# Side-chain replacements in a minibinder against FabZ

The target was the 3-hydroxyacyl-[acyl-carrier-protein] dehydratase FabZ from Planctomycetia, and the starting design was a 65-residue minibinder.

Target: MRWFWIDRFTEFVAGETAEAIKCISLSEEVVDEYSPCRTFLPASVIIEGIAQTGGLLLGQMSDFNDRIVLAKVTSSEFHFEAEPGTKLTYRVRITNNDEMGAMVEGTSHAGDRLQAKIDLMFARLDDERFKGVELFEPAEFCRMLRLLRLFEVGVYPDGSKVQIPDHMIEAEQAFLKIGV

Starting design: DILLKFRMDFDDGVEADVTATLDDKDRIKSLEFELVSGDVFFFFSFYFIKLNKEIYKELKKLKKQ

The predicted pose of the binder on its target:
Amino acid sequence: MRWFWIDRFTEFVAGETAEAIKCISLSEEVVDEYSPCRTFLPASVIIEGIAQTGGLLLGQMSDFNDRIVLAKVTSSEFHFEAEPGTKLTYRVRITNNDEMGAMVEGTSHAGDRLQAKIDLMFARLDDERFKGVELFEPAEFCRMLRLLRLFEVGVYPDGSKVQIPDHMIEAEQAFLKIGV
Amino acid sequence: DILLKFRMDFDDGVEADVTATLDDKDRIKSLEFELVSGDVFFFFSFYFIKLNKEIYKELKKLKKQ
Repeated sequence: MRWFWIDRFTEFVAGETAEAIKCISLSEEVVDEYSPCRTFLPASVIIEGIAQTGGLLLGQMSDFNDRIVLAKVTSSEFHFEAEPGTKLTYRVRITNNDEMGAMVEGTSHAGDRLQAKIDLMFARLDDERFKGVELFEPAEFCRMLRLLRLFEVGVYPDGSKVQIPDHMIEAEQAFLKIGV
Repeated sequence: DILLKFRMDFDDGVEADVTATLDDKDRIKSLEFELVSGDVFFFFSFYFIKLNKEIYKELKKLKKQ
């Protein structure tokens, strides 16, 4: 689906930090829904973009096997509205991580201007009652991650490259055989 | 600053408590939410687009007092 509110990763350090960009276009219907005189990317959509950046950072830690959900936006601070023609750079950092969930700090910048600061709480649903519940079709999810260039830029802290998990490669291959 | 507090119903068993503050030009200064029921997967942009529309609707209701 076309629900990506990030255009691509520009940095991805497994288990630690990630950076993604969102380029705002006047052709996006969302930018003029709320004022006849102002065009801007809504604050909630910026939260979504940061949540996608952070959620994928967390998800990669389990090769995308854990079910990661956004439980809370704990605080946010918006300094200005981001208009069409702006490139937002989202940066996220995992600040607290355990078996139940994680805290993520995020920022949005337009160039070197701080546009927003957003704190998120994710819950990890890896309890046995939720094992085996698929959030996304694996082949389509893998395609999505390729489009976002996660595996292109992704590294571990030691500099080794993040690889596409075997179960996702296998799902893609199975899908292509069926679709032929 | 204008303070909005409301319960958002996303129609498929997903509900959240929302707190938003807006400046005197109706620009969002802060937006916080906490899930009450259901799950909000981070790729469900329909929820966040619907949330934004609801904030604006709540603002209009407050200004009609």

The binder's third strand paired with a target strand, with backbone hydrogen bonds to Ala71, Val73, Ser76 and Phe78. An aromatic-rich binder loop followed, setting Phe42 among target Ala51, Gln52, Gly55, Ile68 and Phe122. The binder's helix then lay across target Ser44 and Tyr34. All structures here were modelled, so every effect on binding is a prediction rather than a measurement.

Each mutant was built on the best design so far and compared with it.

## The helix face and adjoining loop

Replacing binder Leu31 with Ile and Asn52 with Gln was predicted to boost binding. Strand residue Ile31 still touched target Ser44 and Ile47 and added Ala43. On the helix, the longer Gln52 gave up a hydrogen bond to target Tyr34 and bonded to the side chain and backbone of Ser44. Either change could have helped, and both were carried forward.

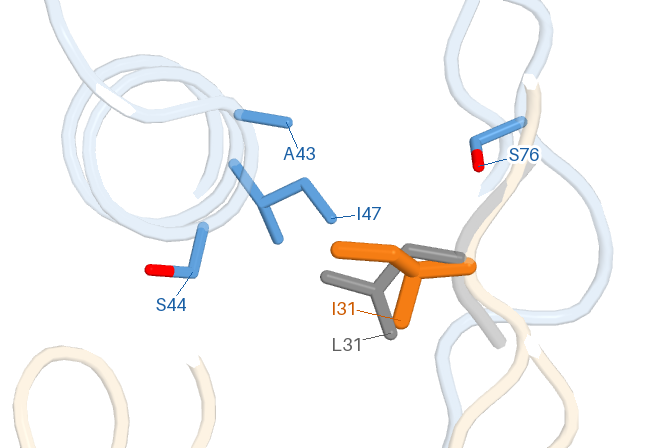
Binder Leu31 to Ile near target Ala43, Ser44, Ile47 and Ser76, with the old side chain gray, the new one orange and target residues blue. Only one of the repeated predictions is pictured each time, with dashes for its possible hydrogen bonds; some don't hold up in repeat predictions, and the text doesn't count them.

With Phe46 to Leu and Ile49 to Val, computed binding stayed about level. Binder loop residue 46 met target Trp3 either way, while helix residue 49 only grazed Trp5 and its surroundings. Neither replacement was kept.

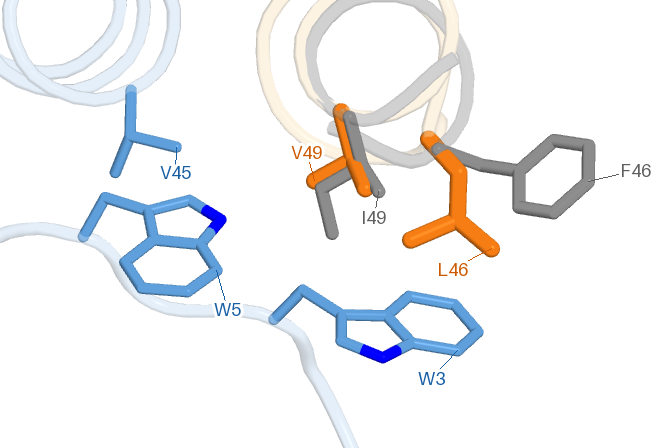
Binder Ile49 to Val and Phe46 to Leu, with target Trp3, Trp5 and Val45.

Val40 to Leu gave what was expected to be a stronger binder. Just past the binder's strand, valine had only a backbone hydrogen bond to target Leu70. Leucine preserved it and also rested against that residue, so added hydrophobic reach probably explained the gain. Leu40 was retained.

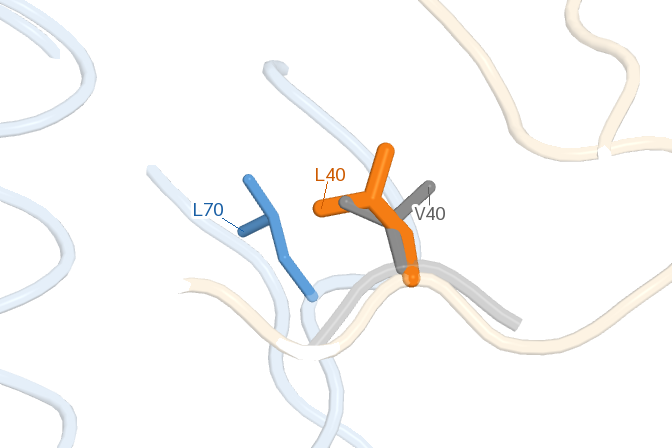
Binder Val40 to Leu beside target Leu70.

## The aromatic loop and its flanks

Asp39 to Ile with Phe46 to Asn left predicted binding essentially unchanged. Binder Asp39 had touched target Leu125, and isoleucine added Val69 and Phe130, but binder Phe41 lost Val69, suggesting a trade between neighbours. Asn46 still met target Trp3. The pair was dropped.

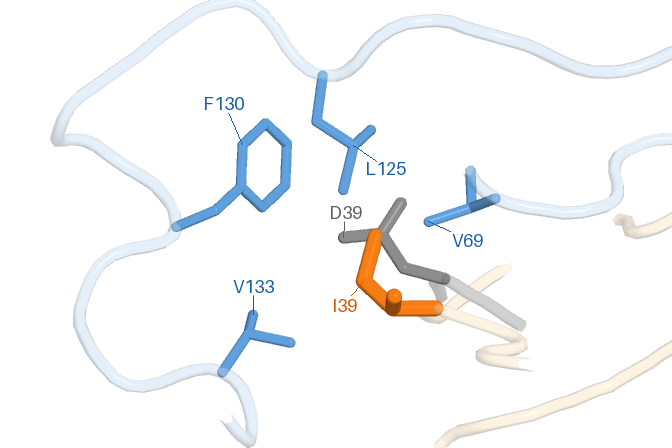
Binder Asp39 to Ile among target Val69, Leu125, Phe130 and Val133.

The mutant with Phe42 to Lys and Phe48 to His was far less likely to bind, by the model, and was discarded. Binder Phe42 had filled the largely nonpolar pocket around target Ala51, Gly55, Ile68 and Phe122, where lysine found no stable contact. At the start of the binder's helix, His48 hydrogen-bonded to target Trp5 but lost Ile47 and Leu70. Removing both hydrophobic anchors probably caused the drop, though their shares were not separated.

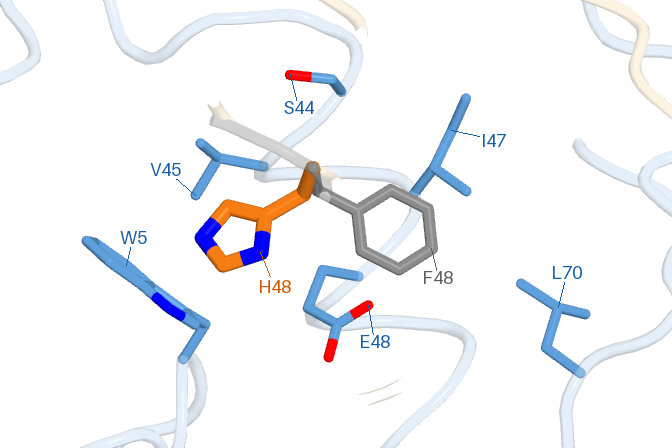
Binder Phe48 to His, with target Trp5, Ser44, Val45, Ile47, Glu48 and Leu70.

Computed binding went down sharply with Leu35 to Pro and Phe48 to Ile, so neither was kept. Proline has no amide hydrogen, and the binder's strand lost its backbone hydrogen bonding to target Ala71. Ile48, like histidine before it, missed target Ile47 and Leu70 and also lost the bond to Ser44. Both replacements were plausible causes.

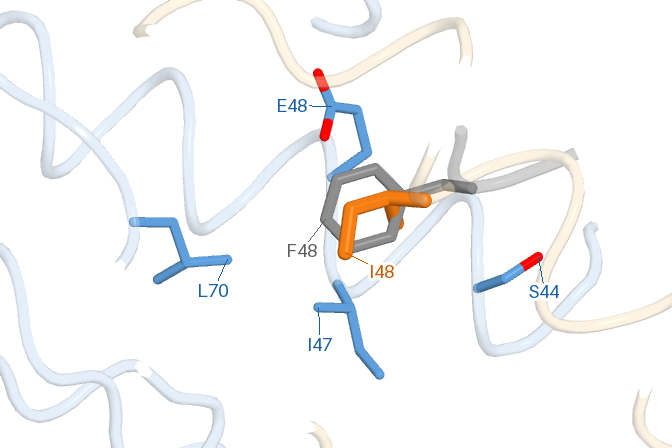
Binder Phe48 to Ile near target Ser44, Ile47, Glu48 and Leu70.

## The ends of the paired strand

Arg27 to Trp with Asp39 to Ala was predicted to diminish binding. In the binder loop before the strand, tryptophan removed a positive charge near target Arg38 and spread across Phe78 to Glu81. Ala39 exchanged target Leu125 for Phe130. These contacts did not explain the decline, and the mutant was set aside.

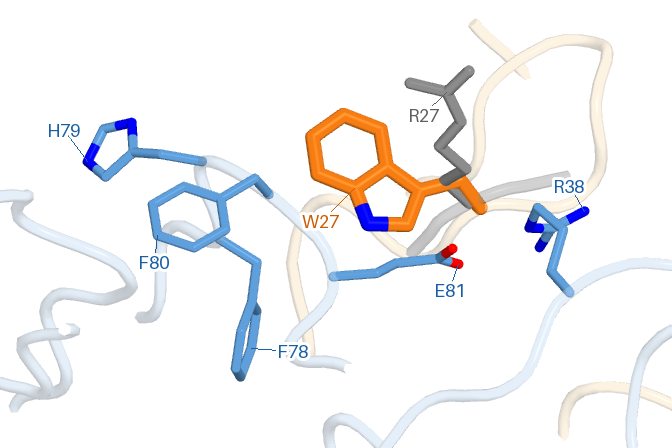
Binder Arg27 to Trp, with target Arg38, Phe78, His79, Phe80 and Glu81.

Lys29 to Tyr with Asp39 to Phe yielded an expected weaker binder, which was not pursued. Strand residue Tyr29 maintained the backbone bond to target Phe78, but its ring added nothing. Phe39 reached target Val69, Leu125 and Phe130, as isoleucine had. Covering that hydrophobic patch had again brought no net benefit.

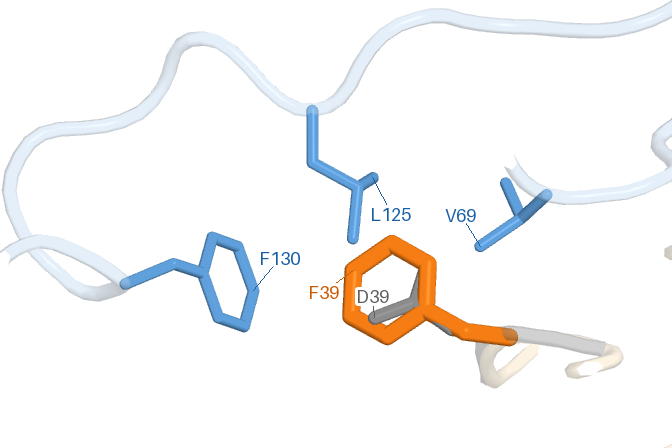
Binder Asp39 to Phe against target Val69, Leu125 and Phe130.

## Around target Leu70 and Tyr34

Computed binding held roughly steady with Leu40 to Phe and Gln52 to Ala. Binder Phe40 engaged target Leu70 as leucine had. Ala52 stayed against target Tyr34 and Pro42 but could not hydrogen-bond to Ser44, a loss that was either minor or offset. The best design so far stood.

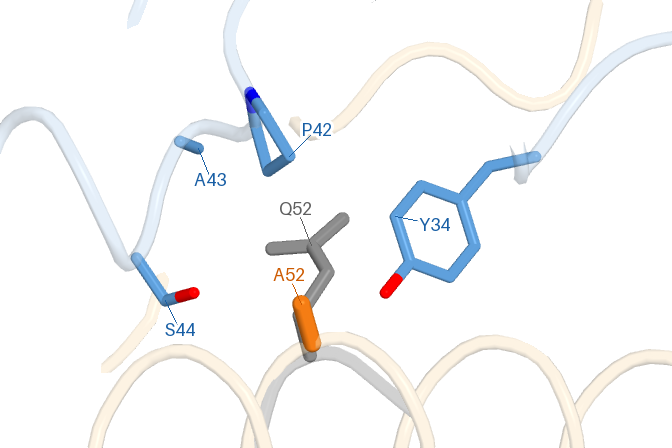
Binder Gln52 to Ala, with target Tyr34, Pro42, Ala43 and Ser44.

When Leu35 to Ile accompanied Leu40 to Phe, computed binding went up. The binder residues kept their respective partners, target Ala71 and Leu70, so the contacts offered no explanation. Beta-branched isoleucine may have steadied the strand, or the ring may have fitted Leu70 better. Both were carried forward.

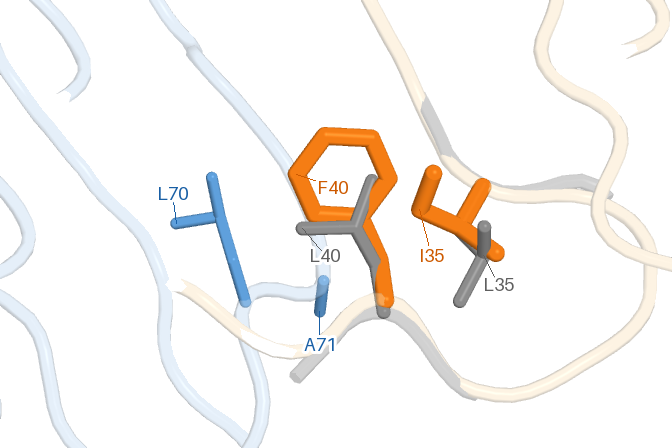
Binder Leu35 to Ile and Leu40 to Phe, beside target Leu70 and Ala71.

Tyr56 to Val made no clear difference to predicted binding. This binder helix residue had leaned on target Tyr34, which valine hardly reached, suggesting that the aromatic contact mattered little. Tyr56 remained.

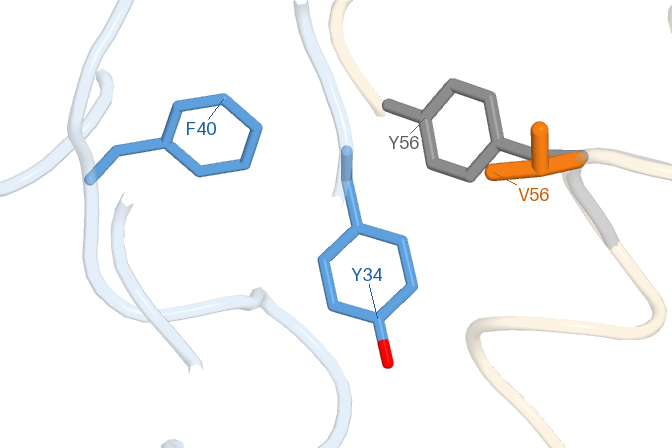
Binder Tyr56 to Val near target Tyr34 and Phe40.

## Along the strand

Ile35 to Ser made the design less likely to bind, by the model. Serine preserved both the backbone bonding and the contact with target Ala71, so the partners alone did not explain the loss. A small polar side chain probably buried less surface and supported the binder's strand less well. Ile35 stayed.

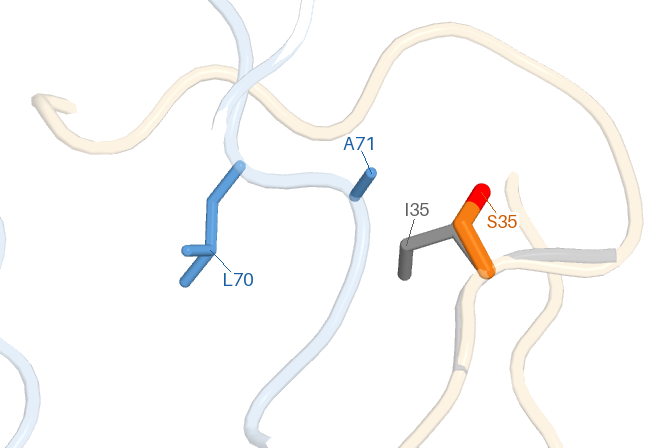
Binder Ile35 to Ser, with target Leu70 and Ala71.

Phe33 to Met with Phe46 to Asp was predicted to boost binding. Strand residue Met33 held on to target Val73 but lost Leu70, and binder Ile31 gained backbone pairing with target Ser76. Asp46 touched target Trp3, which Phe46 no longer did reliably. Flexible methionine may have let the strands settle together, but its effect was not isolated. Both replacements were adopted.

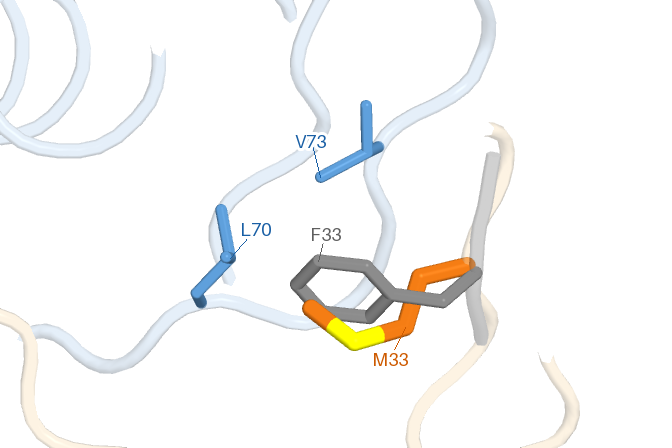
Binder Phe33 to Met beside target Leu70 and Val73.

## The rim of the interface

Lys29 to Arg with Ile49 to Leu gave a binder expected to be about as strong. Arg29 added a hydrogen bond to the backbone of target Phe78, and Leu49 made firmer contact with Trp5. These additions apparently counted for little and were not kept.

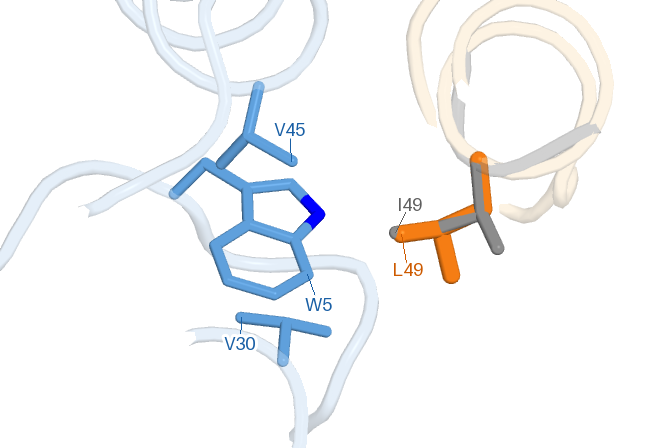
Binder Ile49 to Leu, with target Trp5, Val30 and Val45.

Computed binding scarcely moved with Arg27 to Lys and Phe44 to Leu. Lys27 remained a positive charge beside target Arg38 and Glu81. In the binder's aromatic loop, Leu44 kept target Trp3 and traded Phe141 and Met144 for Phe136, suggesting that this hydrophobic surface accepted different shapes. Neither was retained.

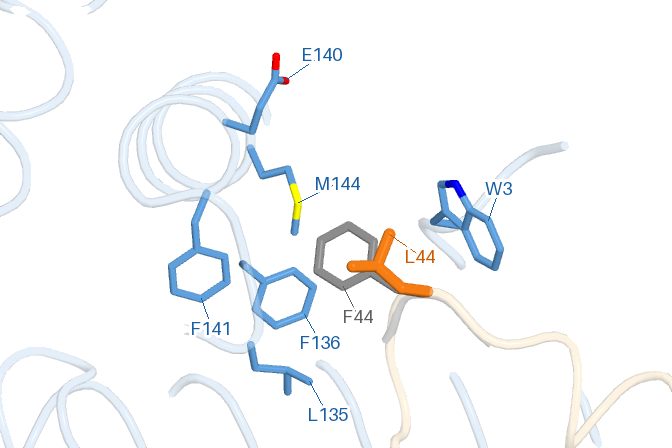
Binder Phe44 to Leu among target Trp3, Leu135, Phe136, Glu140, Phe141 and Met144.

With Arg27 to Ala and Ser30 to His, the design was about as likely to bind, by the model. Ala27 lost target Arg38 but still touched Glu81, while strand residue His30 reached target Glu77. The arginine therefore seemed dispensable, although the best design so far was left unchanged.

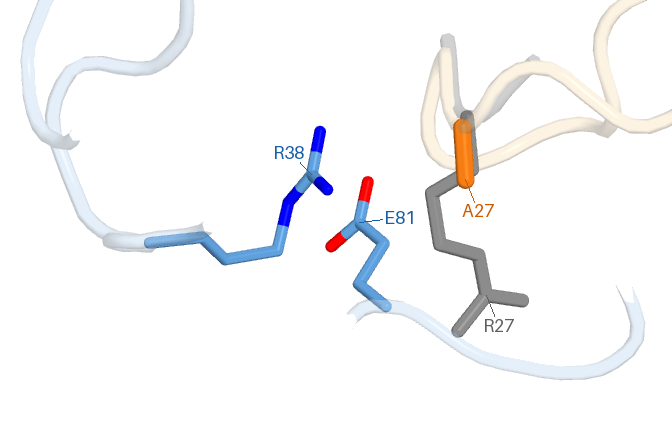
Binder Arg27 to Ala, with target Arg38 and Glu81.

## Aromatic positions on the strand and loop

Lys29 to Trp with Phe40 to Tyr was predicted to diminish binding and was dropped. Both residues preserved their contacts, with target Phe78 and Leu70 respectively, but binder Ile31 lost its backbone pairing with target Ser76. As with Tyr29, a ring at position 29 accompanied a decline. The new hydroxyl at position 40 could equally have been responsible.

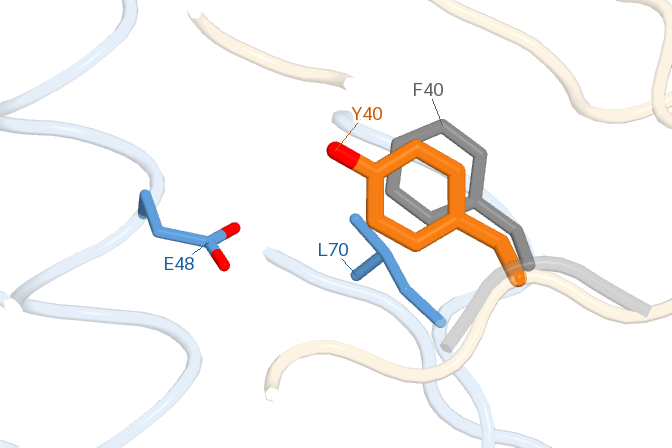
Binder Phe40 to Tyr near target Glu48 and Leu70.

Phe43 to Trp left computed binding much the same. The larger ring in the binder's loop kept target Gln52, Leu56 and Met144 and added Phe4 and Phe136. The site evidently had room for it without rewarding the bulk, and Phe43 remained.

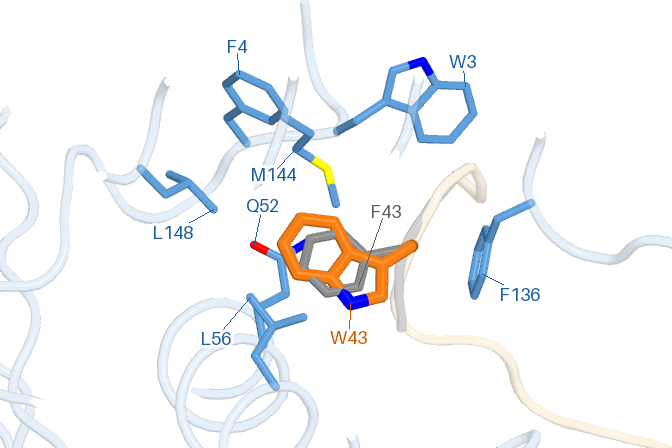
Binder Phe43 to Trp among target Trp3, Phe4, Gln52, Leu56, Phe136, Met144 and Leu148.

## What the predictions favor

The best design overall carried Leu31 to Ile, Phe33 to Met, Leu35 to Ile, Val40 to Phe, Phe46 to Asp and Asn52 to Gln. It was expected to be a far stronger binder than the start, and its interface was modelled with confidence.

Final design: DILLKFRMDFDDGVEADVTATLDDKDRIKSIEMEIVSGDFFFFFSDYFIKLQKEIYKELKKLKKQ

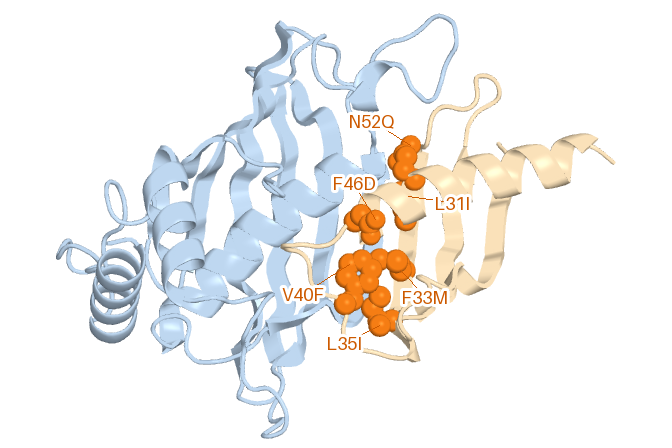
The final complex, with the target pale blue, the binder pale orange and side chains that differ from the start as orange spheres.

The predictions favored a binder strand with intact backbone pairing from target Leu70 to Phe78, carrying hydrophobic side chains at positions 31, 33 and 35. Binder position 40 did best with Leu or Phe against target Leu70. Binder Phe42 in the pocket by target Gly55, and Phe48 against target Ile47 and Leu70, appeared to be anchors, although each was only replaced alongside another residue. Binder Gln52 suited target Ser44 without being clearly essential.

Binder positions 43, 44, 46, 49 and 56 were tolerant, with 46 accepting even a charge. Extra hydrophobic contact at position 39 brought no evident reward. The predictions argued against Ser or Pro at binder position 35 and, less certainly because the replacements came in pairs, against a charge at 42, loss of the phenyl ring at 48, Tyr at 40 and large aromatics at 27 or 29.